The starting design was an 87-residue minibinder whose three helices lay against a largely helical face of its target, a DUF86 domain-containing protein from Weissella confusa. All structures and effects on binding described here were computed, and none was measured.

Target sequence: MGEKLTNRPALSLILQYIDEANRTGEEARNDFAVFVQTATYYNSISMNIMTIGELVAQLSTNLKNLYTDIPWKQIIGMRNYFAHGYRVMTPADIWETYKSDLPALATVVNRILEETDAELLDAIADGRTHA

Starting binder sequence: MAKKKKKKKKNENIEELLEEYDEFLDEMEEFFNEQTKETIPDPKERKEWEKSFKKQKSLHKKLYKEILELAEDDDEEALKEFFKRRR

The two are predicted to dock like this:
Amino acid sequence: MGEKLTNRPALSLILQYIDEANRTGEEARNDFAVFVQTATYYNSISMNIMTIGELVAQLSTNLKNLYTDIPWKQIIGMRNYFAHGYRVMTPADIWETYKSDLPALATVVNRILEETDAELLDAIADGRTHA
Amino acid sequence: MAKKKKKKKKNENIEELLEEYDEFLDEMEEFFNEQTKETIPDPKERKEWEKSFKKQKSLHKKLYKEILELAEDDDEEALKEFFKRRR
Repeated sequence: MGEKLTNRPALSLILQYIDEANRTGEEARNDFAVFVQTATYYNSISMNIMTIGELVAQLSTNLKNLYTDIPWKQIIGMRNYFAHGYRVMTPADIWETYKSDLPALATVVNRILEETDAELLDAIADGRTHA
Repeated sequence: MAKKKKKKKKNENIEELLEEYDEFLDEMEEFFNEQTKETIPDPKERKEWEKSFKKQKSLHKKLYKEILELAEDDDEEALKEFFKRRR
């Protein structure tokens, strides 16, 4: 009950869902006016943002402590409406997240995946480093 | 205290993770369907959004399952190649 996704598949999914957000942005021709006027586009990217934020929240504390130069709290805040009943992101907020935060997150995730092999990621998730 | 040996538990774990993710996406779909009654007043446009969301939900579930299965195989090269093809 309450099974936890390990770090490597979570990081991999984050990249996949960023790619899906990018495909939607390309359908909108990466045009701000098209995006904010088209509910299908901004709701679709909002879906990606929320699933990405959930995945970032599931990353282990040990991994986050290994990468303290990454603003994890800000990144997790990307999903700040659904689970807690807080304000809904406006289309402009969704656009800014898509244009700025998602590419920055992709860079971070790729860096983690390149610097840390699968065995180390599993060890970090299991907490073996503090034994 | 690293408890490692859970291969059979991993298979049950993946099925449970898939079920939990499906429930998360269903809840998200219900939220957007309710929100769009206010933000997309045109019923035709709202219907088109609902169809689009269902297509994306299906894709999210497919990608989620594929990546969980690749991770279970411990095939780091296959995961990297999967991402290269998608980029």

In the binder's first helix, F24, M28 and F32 covered a mostly nonpolar patch formed by target M47, M50, T51 and F82. The second helix approached target M47 through F53, Q56 and H60, then ran past target Y17, L13 and P9 with L63, Y64, I67 and A71. The third helix added salt bridges, from binder E76 to target R8 and from binder R86 to target E20. Each round was built on the best design up to that point, called the parent, and compared with it.

Round 1 tried L17W in the first helix, and predicted affinity fell. The leucine had rested against target E3 and L5, in the loop near the target's N-terminus. The tryptophan variant could not be placed reliably on the target, so its contacts were unknown. An indole ring may have been too bulky for the space the leucine occupied.

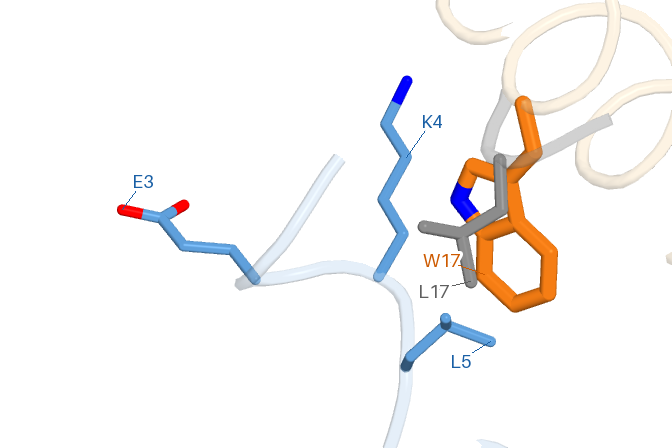
L17W beside target E3, K4 and L5, with the old side chain in gray, the new one in orange and target residues in blue. These views use one predicted model apiece and draw its polar contacts as dashes; a bond that most other predictions lack is treated as absent in the text.

In round 2, L59Q in the second helix was computed to be unfavorable. L59 had lain against target E20, whose side chain offers a short nonpolar stretch beneath its charge. A polar amide probably suited that stretch less well, although the variant gave no dependable model in which to check.

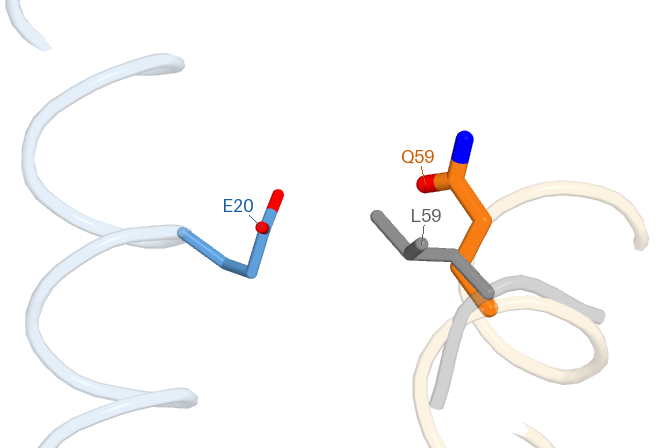
L59Q near target E20, with the variant laid onto the parent's pose.

Round 3 introduced E27P, which lowered predicted affinity. The glutamate had touched target F82 from within the first helix, and with proline the binding mode became uncertain. Proline lacks the backbone NH needed for helical hydrogen bonding, so a distorted helix was a likelier cause than the loss of the glutamate itself.

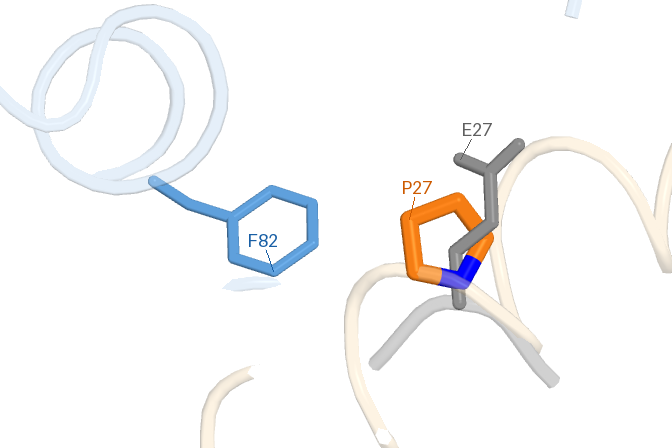
E27P and target F82.

With Y64I in round 4, predicted affinity dropped. The tyrosine, in the second helix, had packed against target L13, whereas no clear arrangement emerged for the variant. Isoleucine is shorter and branches close to the backbone, so it may have failed to reach the surface that the ring covered.

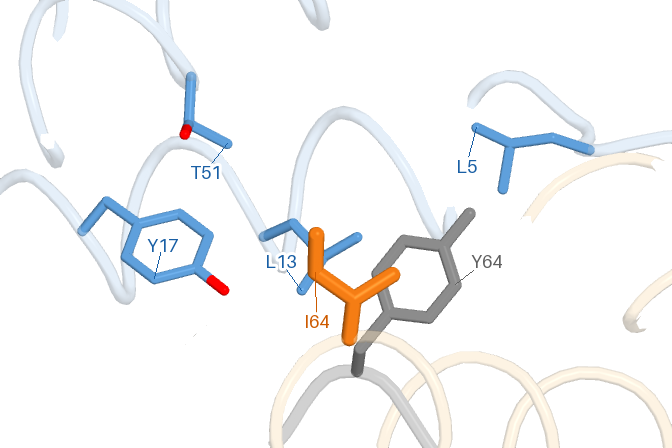
Y64I among target L5, L13, Y17 and T51.

The substitution in round 5, F32I, was computed to be strongly unfavorable. From the first helix, F32 had spread across target N43, S46, M47 and M50, bridging successive turns of a target helix. The isoleucine's contacts could not be established, but a smaller, branched side chain would plausibly leave much of that broad surface bare.

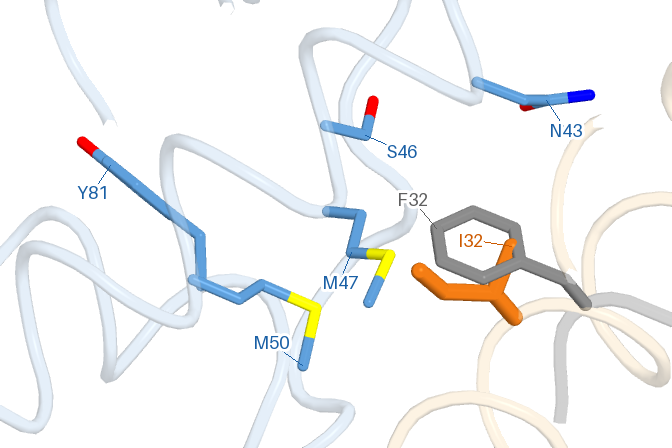
F32I with target N43, S46, M47, M50 and Y81.

Round 6 tested E16W and left predicted affinity about where it was. Binder E16 had sat against target E3, putting like charges close together. Tryptophan removed that pairing but only grazed the same residue. Elsewhere, binder L68 met target L5, while binder L63 lost touch with target E20. These small changes may have offset one another, and the substitution was not kept.

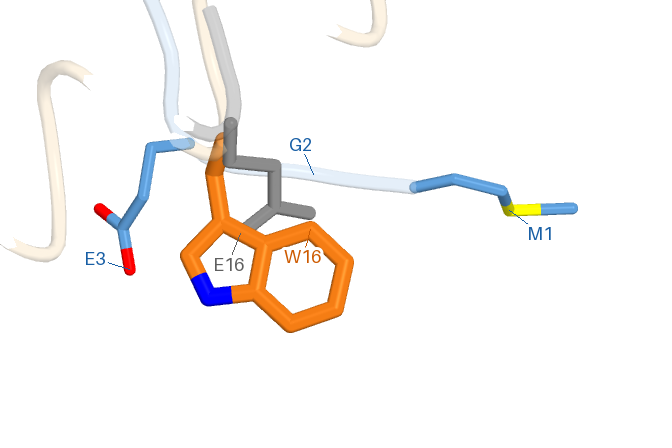
E16W next to target M1, G2 and E3.

Predicted affinity fell in round 7 with Q56V. This second-helix glutamine had formed a hydrogen bond to target S44 and leaned on target M47. The valine variant had no trustworthy placement. Its short, branched side chain probably could not reach as far, and valine is also less comfortable in a helix.

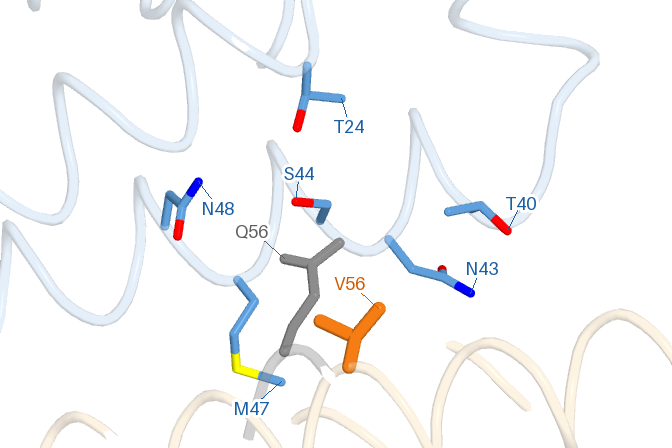
Q56V with target residues including N43, S44, M47 and N48.

Round 8 made M28W in the first helix, a change computed to be unfavorable. The flexible methionine had fitted among target M47, M50 and F82. How the tryptophan variant would sit remained unresolved, but its rigid, fused rings may have been too large for this nonpolar site.

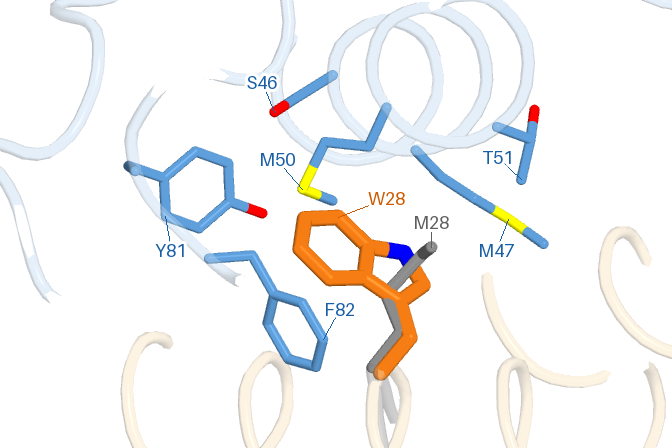
M28W overlaid on the parent's pose, with target residues including M47, M50 and F82.

In round 9, Q56M made no appreciable difference to predicted affinity. Methionine gave up the hydrogen bond to target S44 but packed against both S44 and M47. Binder L68 also gained contact with target L5, and binder L63 parted from target E20. Set beside the valine result, this suggested that a long, flexible side chain mattered more here than the hydrogen bond. The parent retained its glutamine.

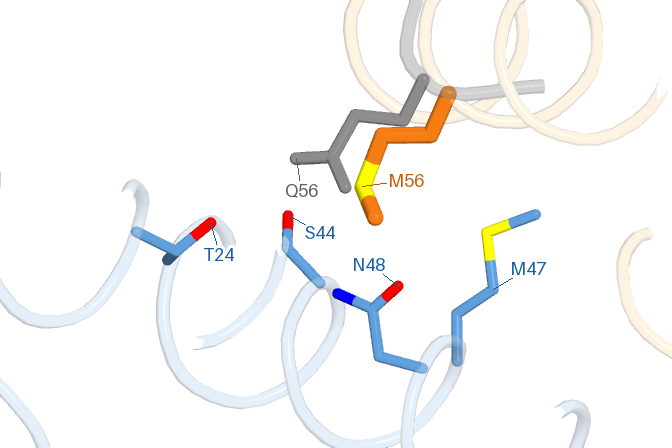
Q56M with target T24, S44, M47 and N48.

K4E, in round 10, was computed to be roughly neutral. Neither lysine nor glutamate made a lasting contact with the target from this position near the binder's N-terminus, which probably explained why reversing the charge mattered so little. Binder F83 lost its contact with target L15 at no evident cost. The substitution was not carried forward.

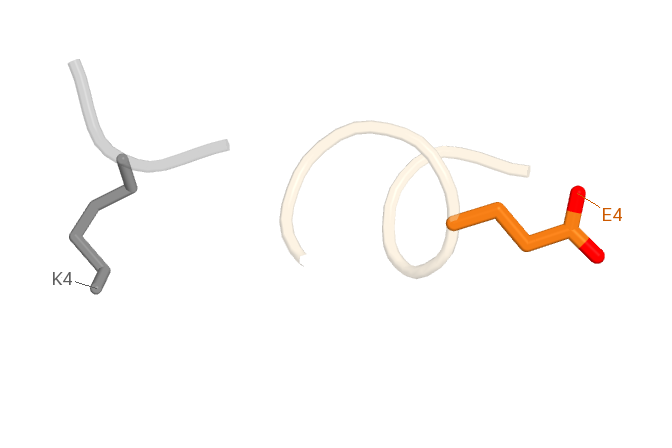
K4E, with the parent binder laid onto the new pose and no target residue close enough to draw.

Round 11 combined F24M/Q35R/F53V/L79I, and predicted affinity declined. In the parent, binder F24 had contacted target T51, E54 and F82, while binder Q35, F53 and L79 had met target V88, M47 and R8, respectively. The variant's position on the target was uncertain. Removing two aromatic rings from the interface was a plausible cost, but the effects of the four substitutions could not be separated.

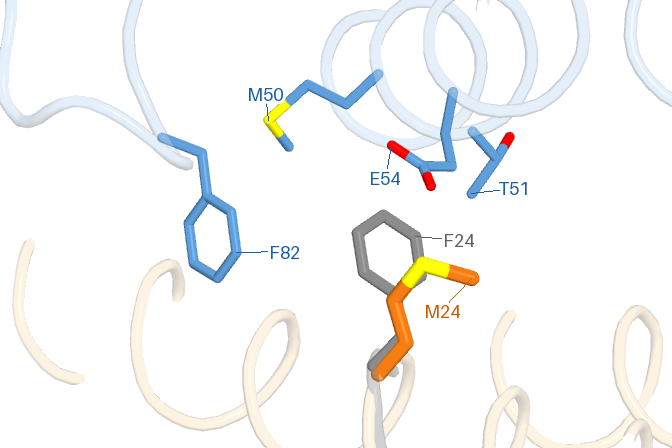
F24M overlaid on the parent's pose, with target M50, T51, E54 and F82.

In round 12, the set K4I/Y64W/L79V/R87K was computed to be unfavorable. Binder Y64 had rested on target L13 and binder L79 on target R8. Binder R87 had only brushed target D19 and N110, and binder K4 had no stable partner. That made positions 64 and 79 the likelier sources of the loss, though no reliable complex was obtained and no single substitution could be blamed.

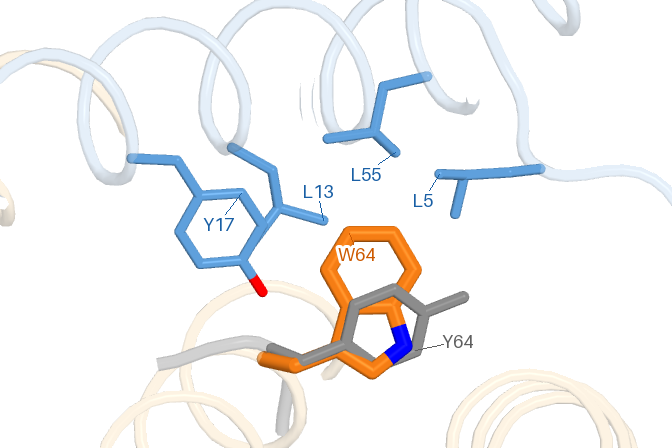
Y64W laid onto the parent's pose, beside target L5, L13, Y17 and L55.

Round 13 tried A71S, and predicted affinity rose. Near the end of the second helix, serine sat against target P9 just as alanine had. New packing appeared elsewhere, between binder L68 and target P9 and between binder F31 and target M50. The hydroxyl made no hydrogen bond to the target, so the local contacts did not explain the gain, which may have come from a subtle settling of the helices. The A71S design became the parent.

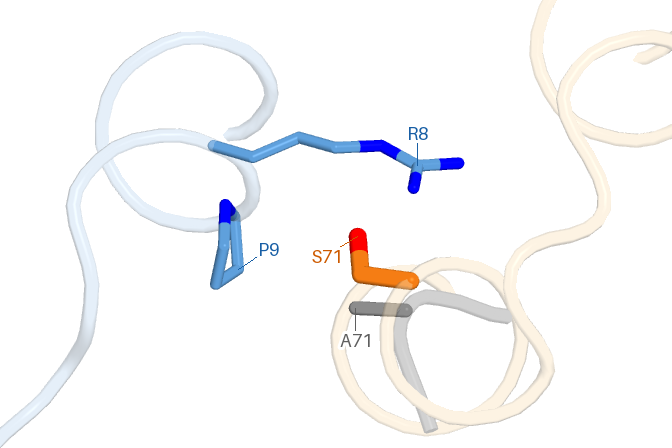
A71S beside target R8 and P9.

N13L followed in round 14, and predicted affinity fell steeply. Binder N13, in the first helix, had touched target E3, and the leucine variant could not be positioned with any certainty. A polar side chain may be a better neighbor for that charged loop residue, but so modest a contact did not account for the size of the loss.

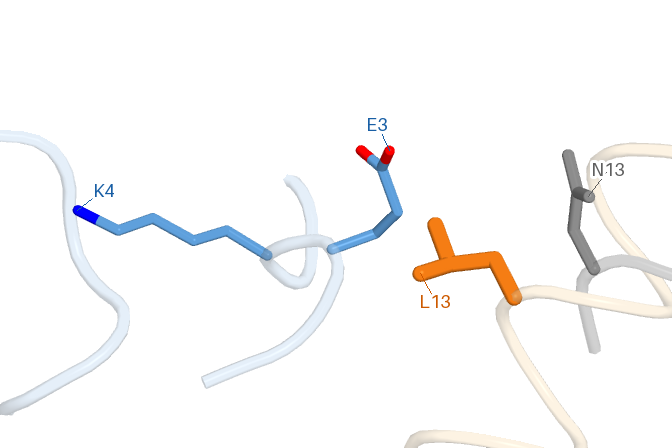
N13L near target E3 and K4.

Round 15 brought together L17V/L63M/E76K/L79N, which was computed to be highly unfavorable. Binder L17 had packed against target K4 and L5, and binder L63 against target Q16, Y17 and E20. Binder E76 had formed a salt bridge with target R8 and touched target A118, while binder L79 only skimmed target R8 and S12. The new contacts could not be determined. Putting lysine opposite an arginine could have turned attraction into repulsion, but the other three substitutions may have contributed as well.

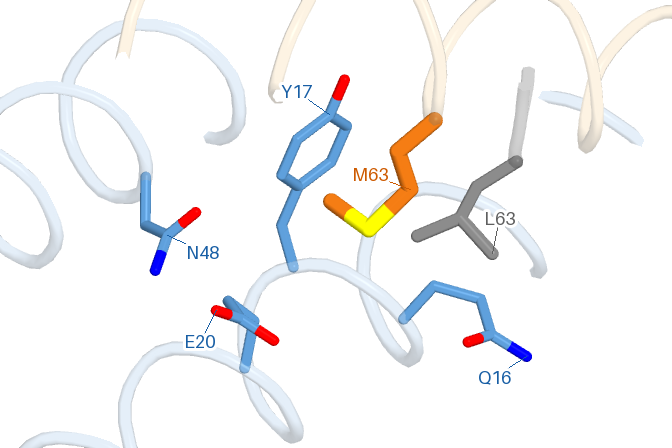
L63M with target Q16, Y17, E20 and N48.

Round 16 combined M28F/Q35V/S52D/H60F, and predicted affinity rose sharply. Binder F28 kept the methionine's contacts with target M47 and M50 and exchanged target F82 for S46. Binder S52 had scarcely reached target T40, whereas D52 packed against target A39 and T40 and formed hydrogen bonds to T40 and N43. Binder F60 lost the histidine's hydrogen bond to target N48, but preserved the backbone hydrogen bond to target Y17 and the packing against Y17, M47 and N48, and also reached S44. Binder V35 had no persistent contact, where the glutamine had lightly touched target V88.

The surrounding interface adjusted too. Binder Y21 moved its hydrogen bond from target Y17 to T51, and binder F24 traded target T51 for M50. Binder L25 joined the packing around target M47, while binder F31 left target M50. A reasonable reading was that the phenyl rings suited the methionine-rich patch while the carboxylate accepted hydrogen bonds at its polar rim. Since none of the four was tested alone, the credit belonged to the set, and all were carried forward into the new parent.

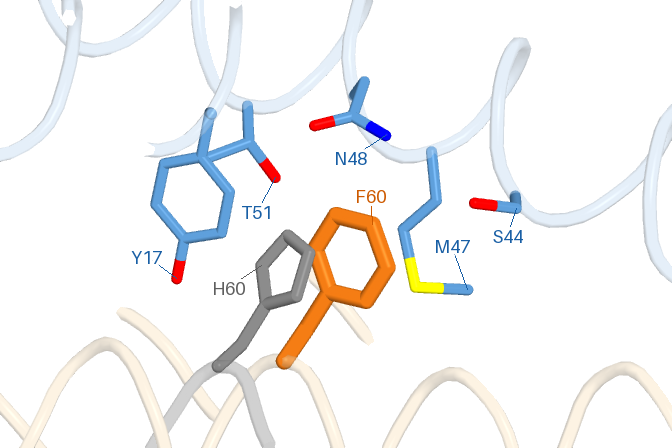
H60F among target Y17, S44, M47, N48 and T51.

In round 17, Q56L caused a large fall in predicted affinity. In this parent the glutamine lay against target N43, S44 and M47, between binder D52 and F60. No convincing placement was found for the leucine variant. Methionine had been tolerated here, albeit in an earlier parent, so lost polarity alone was an incomplete explanation. Leucine and valine are both branched and shorter than glutamine or methionine, which pointed to shape and reach.

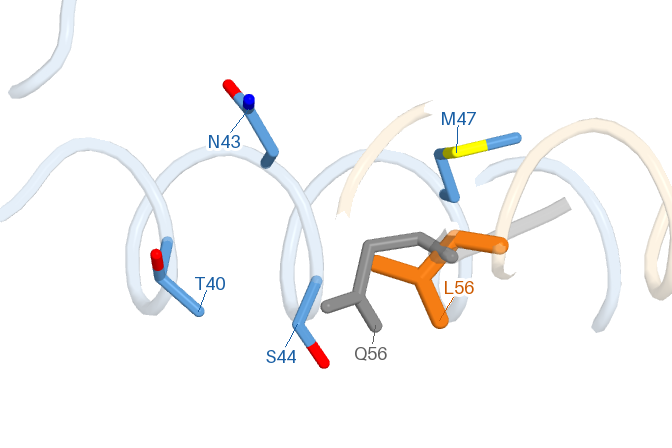
Q56L with target T40, N43, S44 and M47.

Round 18 tested F24M by itself, and it was computed to be markedly unfavorable. Methionine retained the ring's contacts with target M50 and E54 and added target R79, but the binder shifted on the target. Binder L17 and L25 came away from target L5 and M47, respectively, and binder W49 lost its backbone hydrogen bond to target N43. Binder E20 also moved close to the like-charged target E54. New packing of binder W49 on target Q37 and binder Y64 on target T51 apparently did not compensate. The rigid ring may have helped to hold the first helix in register, and the parent was retained.

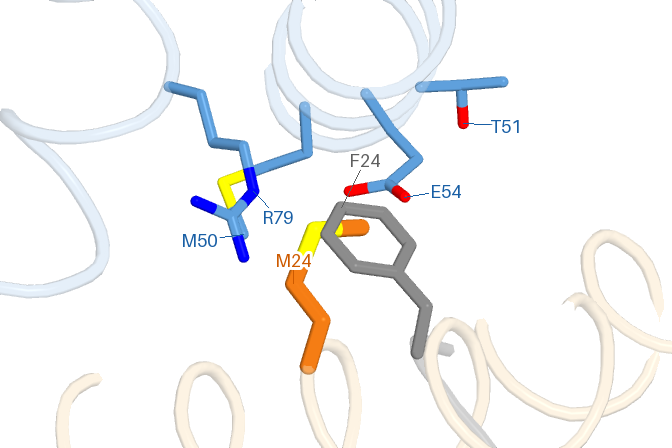
F24M with target M50, T51, E54 and R79.

The best design overall came from round 16 and carried M28F/Q35V/S52D/H60F/A71S relative to the start. Its predicted affinity was far higher than that of the starting design, and its interface was modelled with confidence.

Final binder sequence: MAKKKKKKKKNENIEELLEEYDEFLDEFEEFFNEVTKETIPDPKERKEWEKDFKKQKSLFKKLYKEILELSEDDDEEALKEFFKRRR

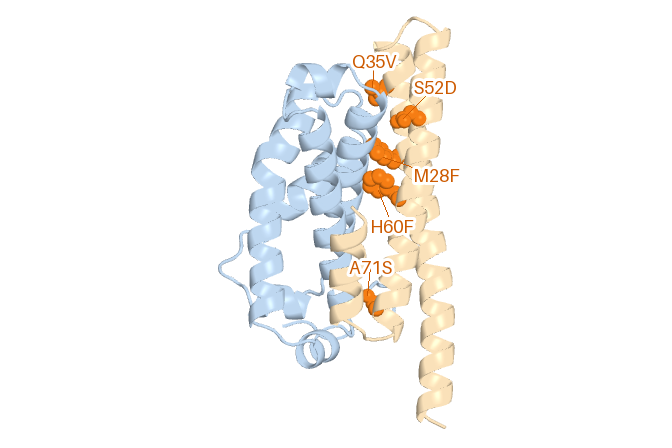
The whole final complex, with the target in pale blue, the binder in pale orange and the side chains that differ from the start as orange spheres.

For this target, the predictions favored a binder that surrounded target M47 and M50 with aromatic and other nonpolar side chains, supplied here by F24, L25, F28, F53 and F60, with F32 alongside at target N43. The clearest evidence for phenylalanine was at binder positions 24 and 32, where single nonaromatic replacements were very costly. At positions 28 and 60 it was supported only as part of a set, as was the hydrogen-bond acceptor D52 facing target T40 and N43. Position 56 did best with a long side chain such as glutamine or methionine. Farther along, binder L63, Y64 and I67 covered the target helix bearing L13, Q16 and Y17, and serine was preferred to alanine at position 71, beside target P9. At the edges, the best design paired binder D74 with target R8 and binder R86 with target E20.

The predictions disfavored tryptophan at binder positions 17 and 28, valine or leucine at 56, isoleucine at 64 and proline within the first helix at 27. They also argued for leaving binder N13 and L59 in place, despite their modest contacts. Binder positions 4 and 16 each tolerated a drastic change without predicted gain, while the largest computed improvement came with closer coverage of the target's methionine patch and hydrogen bonds along its rim.